The target is a TIGR04540 family protein from Bacillales, or possibly one domain of it. Its binding site combines helices and neighboring loops, and the binder is an 81-residue minibinder.

Target sequence: MQVKMFYRTQREVGIIINQIVDAYWDEEICEKGLINQITRLYTNNKDRIYKGNEFTTVLKQQCGKRRLEVVERIINMQQTKQSIHK

Starting binder: PTEFEERMERLEELKGLGKFWRALARAFREHGDDEDKLLRAIMDIVEGNPELSDENINDIYDAFDDDEDALKALVLRLANQ

In silico complex, binder last:
């Protein structure tokens, strides 16, 4: 699955997050694929995903707690790696 | 101006979309005590309006996150003009 560089609205980002996480849970992509696609999505669409330290309210409603826990773990892991390489 | 003030100014430029603002006003009236239903109604209204740009749609969402009461006040004012 190829994630676009940019998405139009917060709702669209939520739909894509659901597709990526669901594909991982359905064993259609591996953990490396999950991490790569979530990282790419976050890097290019930060303002649609986070407002300050919280996911946007649209994402909370669209994705739900379980999927966003997966996303948050990946983003936190990648932010640590980016700080080291920057 | 602050980022919030600039967002509200951009939304003010849509004041001519009376049906849109009245639809949002109905959503706040009907779902004001149920945040999930309110946001669902707002999303359906903004995503279903072909006259709104992507920036307009995200400005509504960002205003909802930043200061829902201010967004409601704007909606009610523009719906009543």

On the target, the site includes R8, T9, K51 and T56 in loops, and Q10, R11, T57, V58 and Q61 in helices. The binder meets it mainly with helices 3 and 4. All structures and binding effects here are computed, not measured, and may be mistaken. Each mutant is made from the current lead, at first the starting binder, and compared with it.

Q: After F64N+D65H, how well is this binder predicted to bind?

A: Less well than before. In helix 4 of the current lead, F64 rests against target T57, while D65 lies against target K51 and hydrogen-bonds to T57, including its backbone. Asparagine gives up a nonpolar surface and histidine gives up a carboxylate, so either could be responsible. The mutant cannot be placed reliably on the target.

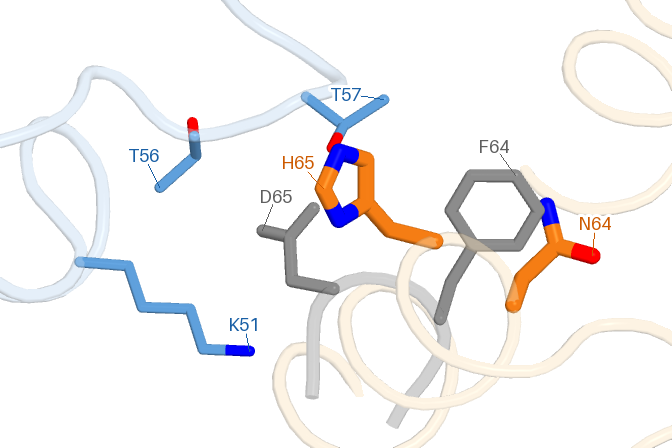
F64N+D65H near target K51, T56 and T57, with old side chains in gray, new ones in orange and target residues in blue. Each close-up shows one of several predicted models, with close polar atoms joined by dashes; a bond that most other predictions lack is treated as absent in the text.

Q: Is the D66E mutant predicted to be a stronger binder?

A: No, it should bind about as well. Binder D66, in helix 4, forms a salt bridge with target K51. The longer glutamate keeps that bridge and also leans against the lysine, to no clear benefit. Either acid seems to serve, and the current lead stays.

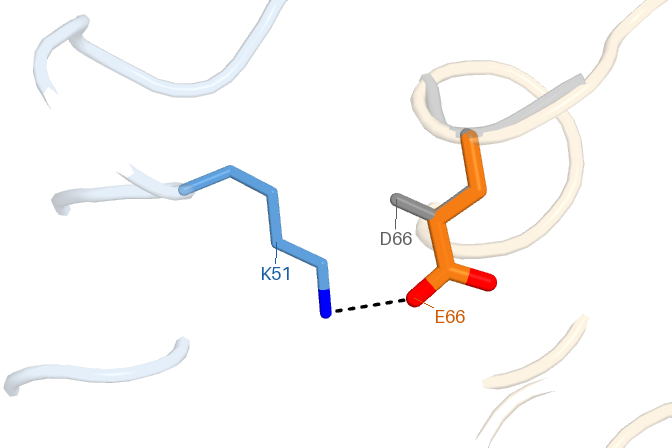
D66E beside target K51.

Q: Could M43Y+D62W give the binder a tighter hold on the target?

A: No, a looser hold is predicted. Binder M43, in helix 3, fits against target R11 and V58, while D62, in helix 4, hydrogen-bonds to target Q10 and pairs with K51. Rigid rings may suit neither the methionine's space nor the aspartate's polar partners, though the mutant's placement is too uncertain to tell.

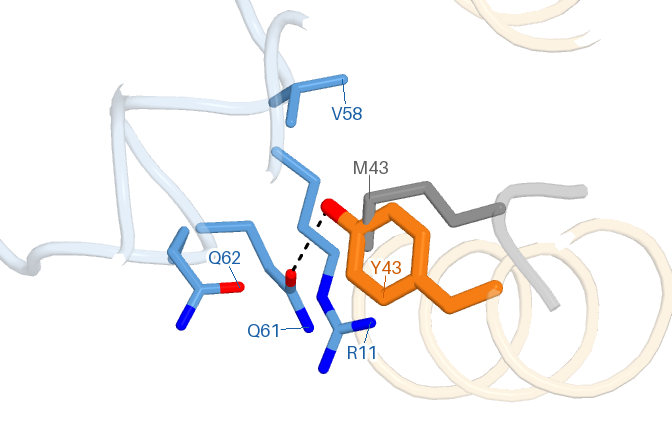
M43Y among target R11, V58, Q61 and Q62.

Q: Can M43D+E47L be regarded as beneficial for engaging the target?

A: No, it is predicted to be highly detrimental, and no dependable bound arrangement emerges. Binder E47, in helix 3, hydrogen-bonds to target T9 and lies along R11. Leucine cannot make that bond, and aspartate at 43 would bring a charge toward nonpolar target V58. Both are plausible costs.

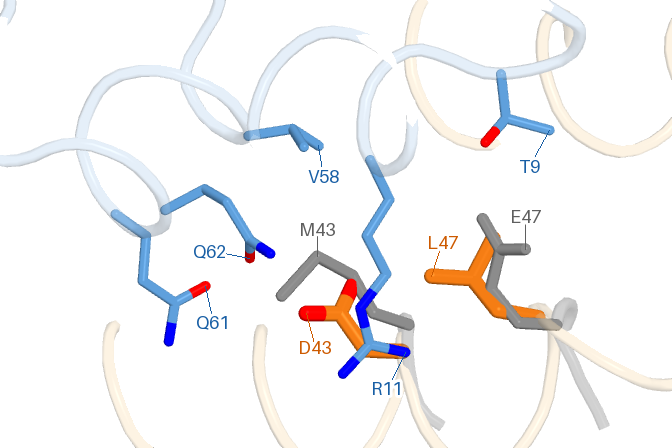
M43D+E47L laid onto the earlier design's pose, with target T9, R11, V58 and Q61.

Q: After E47Y+F64H, what binding should we expect?

A: Probably much weaker than before. Tyrosine replaces the acid that serves target T9 and R11 with a bulky neutral ring, and histidine makes the side chain facing target T57 more polar. The new contacts cannot be established, nor the effects separated.

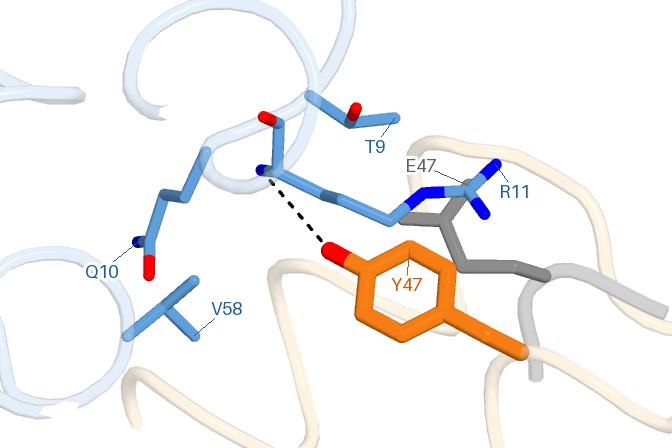
E47Y near target T9, Q10, R11 and V58.

Q: Is D62G predicted to make a stronger binder?

A: No, a far weaker one, with no trustworthy position on the target. Here a single substitution accounts for the result. Glycine has no side chain to reach target Q10 or K51, and its flexibility tends to destabilize helices, so the cost could come from lost contacts, a looser helix 4, or both.

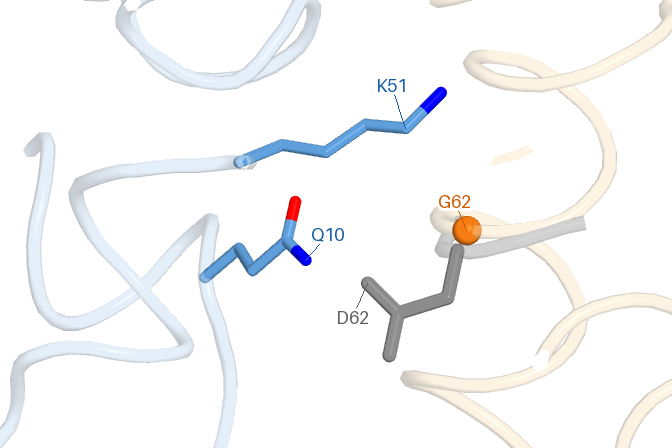
D62G near target Q10 and K51.

Q: Could M43Q+D66N tighten the hold?

A: No, the modelled hold is looser, and the binding geometry is unresolved. Both substitutions roughly preserve size while changing chemistry. Glutamine puts a polar amide where methionine meets target R11 and V58, and asparagine lacks the charge for a salt bridge with target K51.

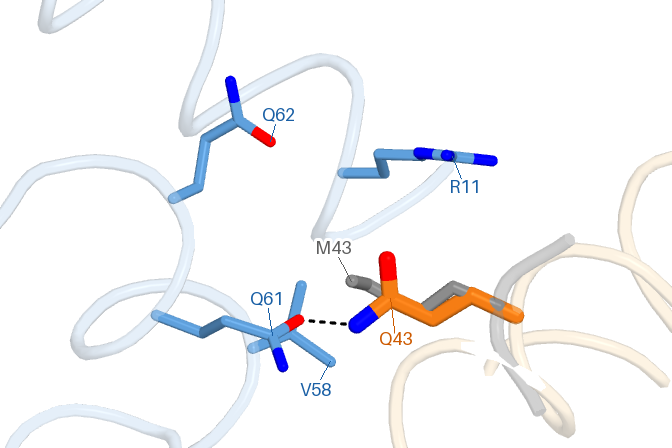
M43Q among target R11, V58, Q61 and Q62.

Q: Can L39S+D65S be expected to benefit engagement?

A: No, it is predicted to do great harm. Binder L39, in helix 3, covers target T57, V58 and Q61. A small serine is unlikely to fill that space, and serine at 65 may fall short of the aspartate's hydrogen bonds to T57. Without a reliable complex, both explanations remain inferences.

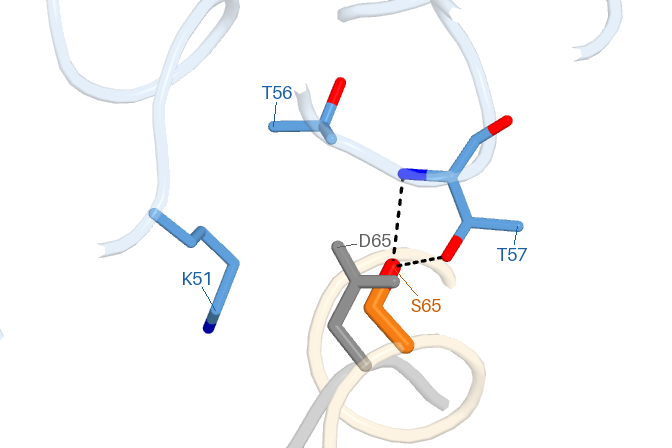
D65S near target K51, T56 and T57.

Q: With Y61L+D65E, how well does the binder bind in the prediction?

A: Much less well, and where it sits is unclear. Binder Y61, in helix 4, lays its ring against target Q10 and V58, a surface that leucine may cover poorly. Glutamate at 65 keeps the charge, but its extra length could misalign the bonds to target T57.

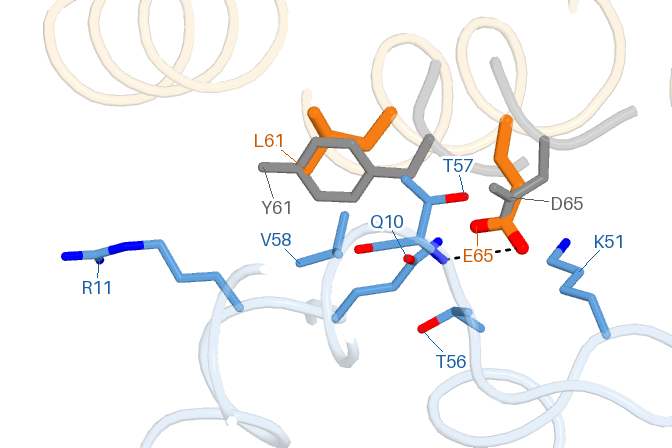
Y61L+D65E with target Q10, K51, T57 and V58.

Q: Is the E35R+R40D mutant predicted to bind more strongly?

A: Yes, and it becomes the current lead. Both positions are in helix 3. Binder R40 sits near target R11, positive against positive; aspartate removes that pairing and hydrogen-bonds to target Q61. E35 has no lasting contact, and its replacement only grazes target T57 and Q61. The contacts point toward position 40, though neither substitution is tested alone. The gain comes despite binder D62 losing its salt bridge with target K51.

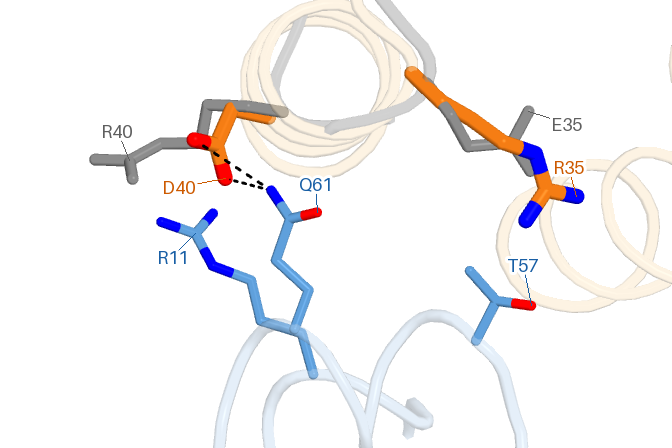
E35R+R40D with target R11, T57 and Q61.

Q: Could D44E+D62T give a firmer grip?

A: No, the grip is predicted to loosen. Binder D44, in helix 3, forms a salt bridge with target R11, whereas glutamate hardly reaches it, suggesting that geometry matters as well as charge. Threonine at 62 keeps the hydrogen bond to target Q10, but is uncharged and less suited to a helix. Binder R7 also no longer sits near the like-charged target K51, which does not rescue the mutant.

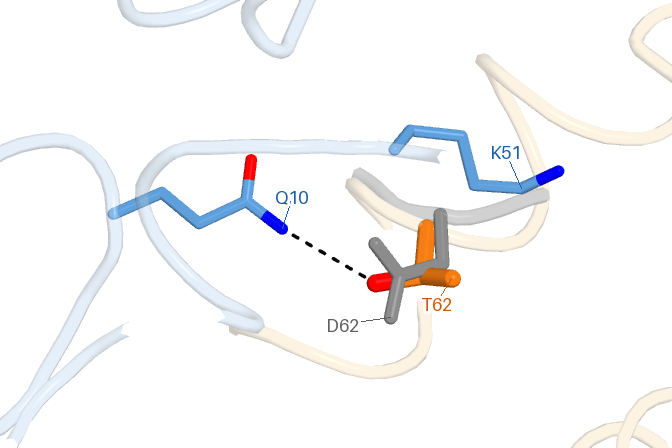
D62T near target Q10 and K51.

Q: Can R35Y be regarded as helpful for engagement?

A: No, it is computed to be detrimental. Binder R35 only brushes target T57 and Q61, while tyrosine settles against T57. The contacts do not explain the loss, a reminder that closer packing need not make a better design.

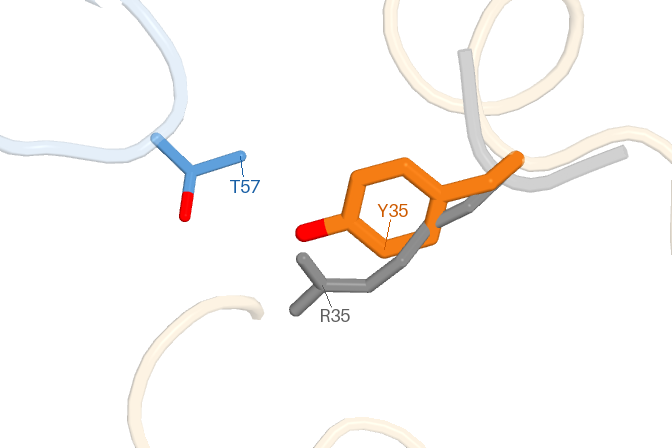
R35Y beside target T57.

Q: After P1Q+F64I, how well should this binder bind?

A: Probably better than before, and both substitutions join the current lead. Binder position 1, in a loop, has no consistent target contact with either residue. Isoleucine at 64 rests on target T57 as phenylalanine does, and its smaller nonpolar shape may fit more comfortably. Elsewhere, binder D62 regains its salt bridge with target K51, and binder L39 loses touch with target V58. Neither substitution can take the credit alone.

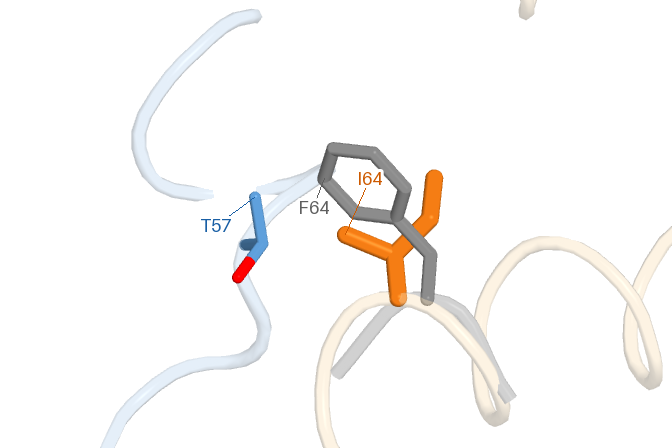
F64I beside target T57.

Q: Is L39F+D54W predicted to be a stronger binder?

A: No, it is a much weaker one. Phenylalanine at 39 meets target T57 and Q61 just as leucine does. Binder D54, in helix 4, lies against target R8 and T9 and forms a salt bridge with R8. Tryptophan touches target F6 and R8 but gives up the bridge and T9. Excess bulk at either position may be to blame.

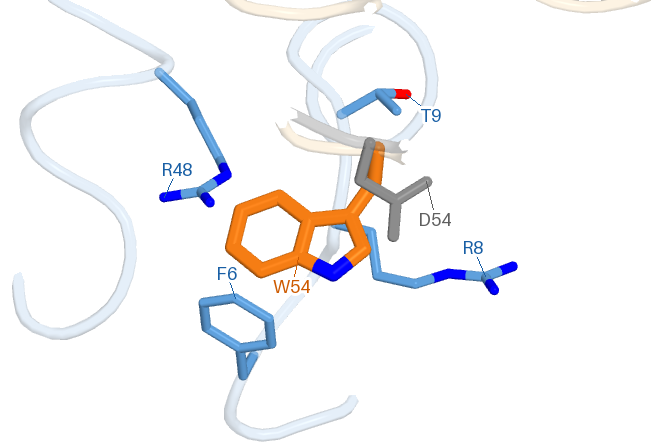
D54W with target F6, R8, T9 and R48.

Q: Could I57V+Y61F give the binder a tighter hold?

A: No, the predicted hold is far looser, and no convincing complex forms. In helix 4, valine trims a carbon from the side chain resting on target T9, and phenylalanine removes the hydroxyl from the ring against target Q10 and V58. A large loss from such small changes suggests a demanding fit at one or both positions.

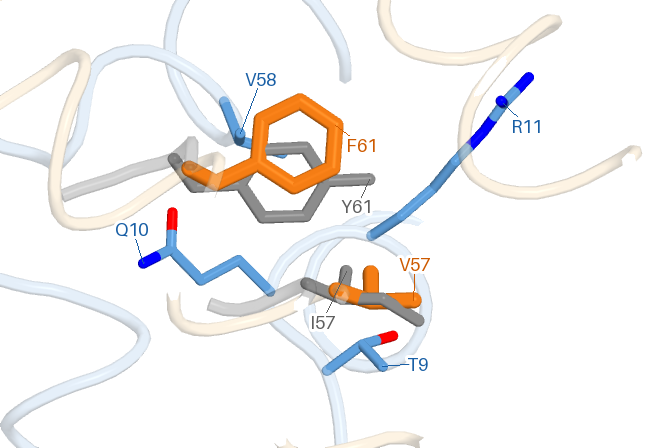
I57V+Y61F with target T9, Q10, R11 and V58.

Q: Can D54P be regarded as beneficial for engaging the target?

A: Yes, it is predicted to be beneficial, and it becomes the current lead. Proline stays against target R8 but drops the aspartate's salt bridge and its contact with T9, so the contacts do not account for the gain. Position 54 lies at the start of helix 4, where proline is often well tolerated and may steady the backbone.

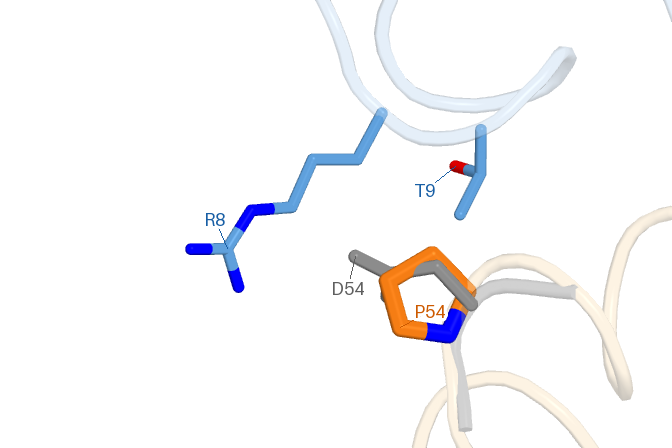
D54P near target R8 and T9.

Q: After P54D+D62N, how well is the binder expected to bind?

A: Much less well, so the current lead stays. The restored aspartate at 54 touches target R8 without recovering its salt bridge. Asparagine at 62 still hydrogen-bonds to target Q10 but loses the salt bridge with K51. Undoing the proline probably explains part of the drop, and the missing charge may add to it.

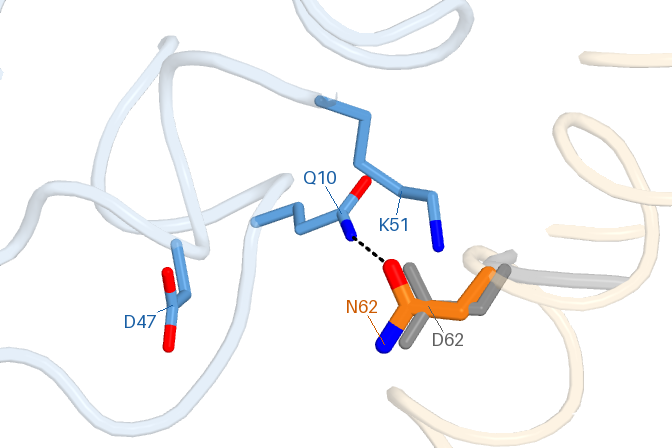
D62N with target Q10, D47 and K51.

The best design overall carries P1Q+E35R+R40D+D54P+F64I. It is predicted to bind far better than the starting binder, and its interface is modelled with confidence.

Final binder: QTEFEERMERLEELKGLGKFWRALARAFREHGDDRDKLLDAIMDIVEGNPELSPENINDIYDAIDDDEDALKALVLRLANQ

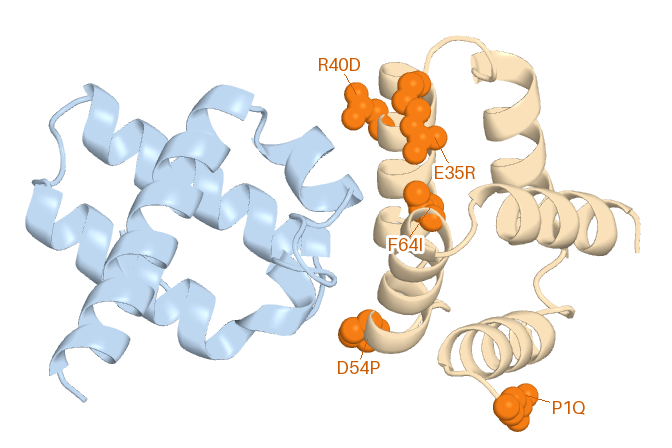
The final complex, with the target in pale blue, the binder in pale orange and side chains that differ from the start as orange spheres.

For this target, the predictions favor acidic groups on helices 3 and 4 arranged around closely fitted, largely nonpolar side chains. On helix 3, they favor D40 toward target Q61, D44 toward R11 and E47 toward T9. On helix 4, they favor D62 toward target Q10 and K51, D65 toward T57, and either acid at 66 toward K51. Binder D36 and N58 also supply hydrogen bonds, though neither is varied.

For packing, the favored set is L39 and I64 against target T57, M43 and Y61 against V58, I57 against T9, and P54 against R8. The single substitutions give the firmest guidance: proline is preferred to aspartate at 54, aspartate to glycine at 62, and arginine to tyrosine at 35. The paired substitutions argue more tentatively against a positive charge near target R11, longer acids at binder positions 44 and 65, polar replacements in the packing set, and added aromatic bulk.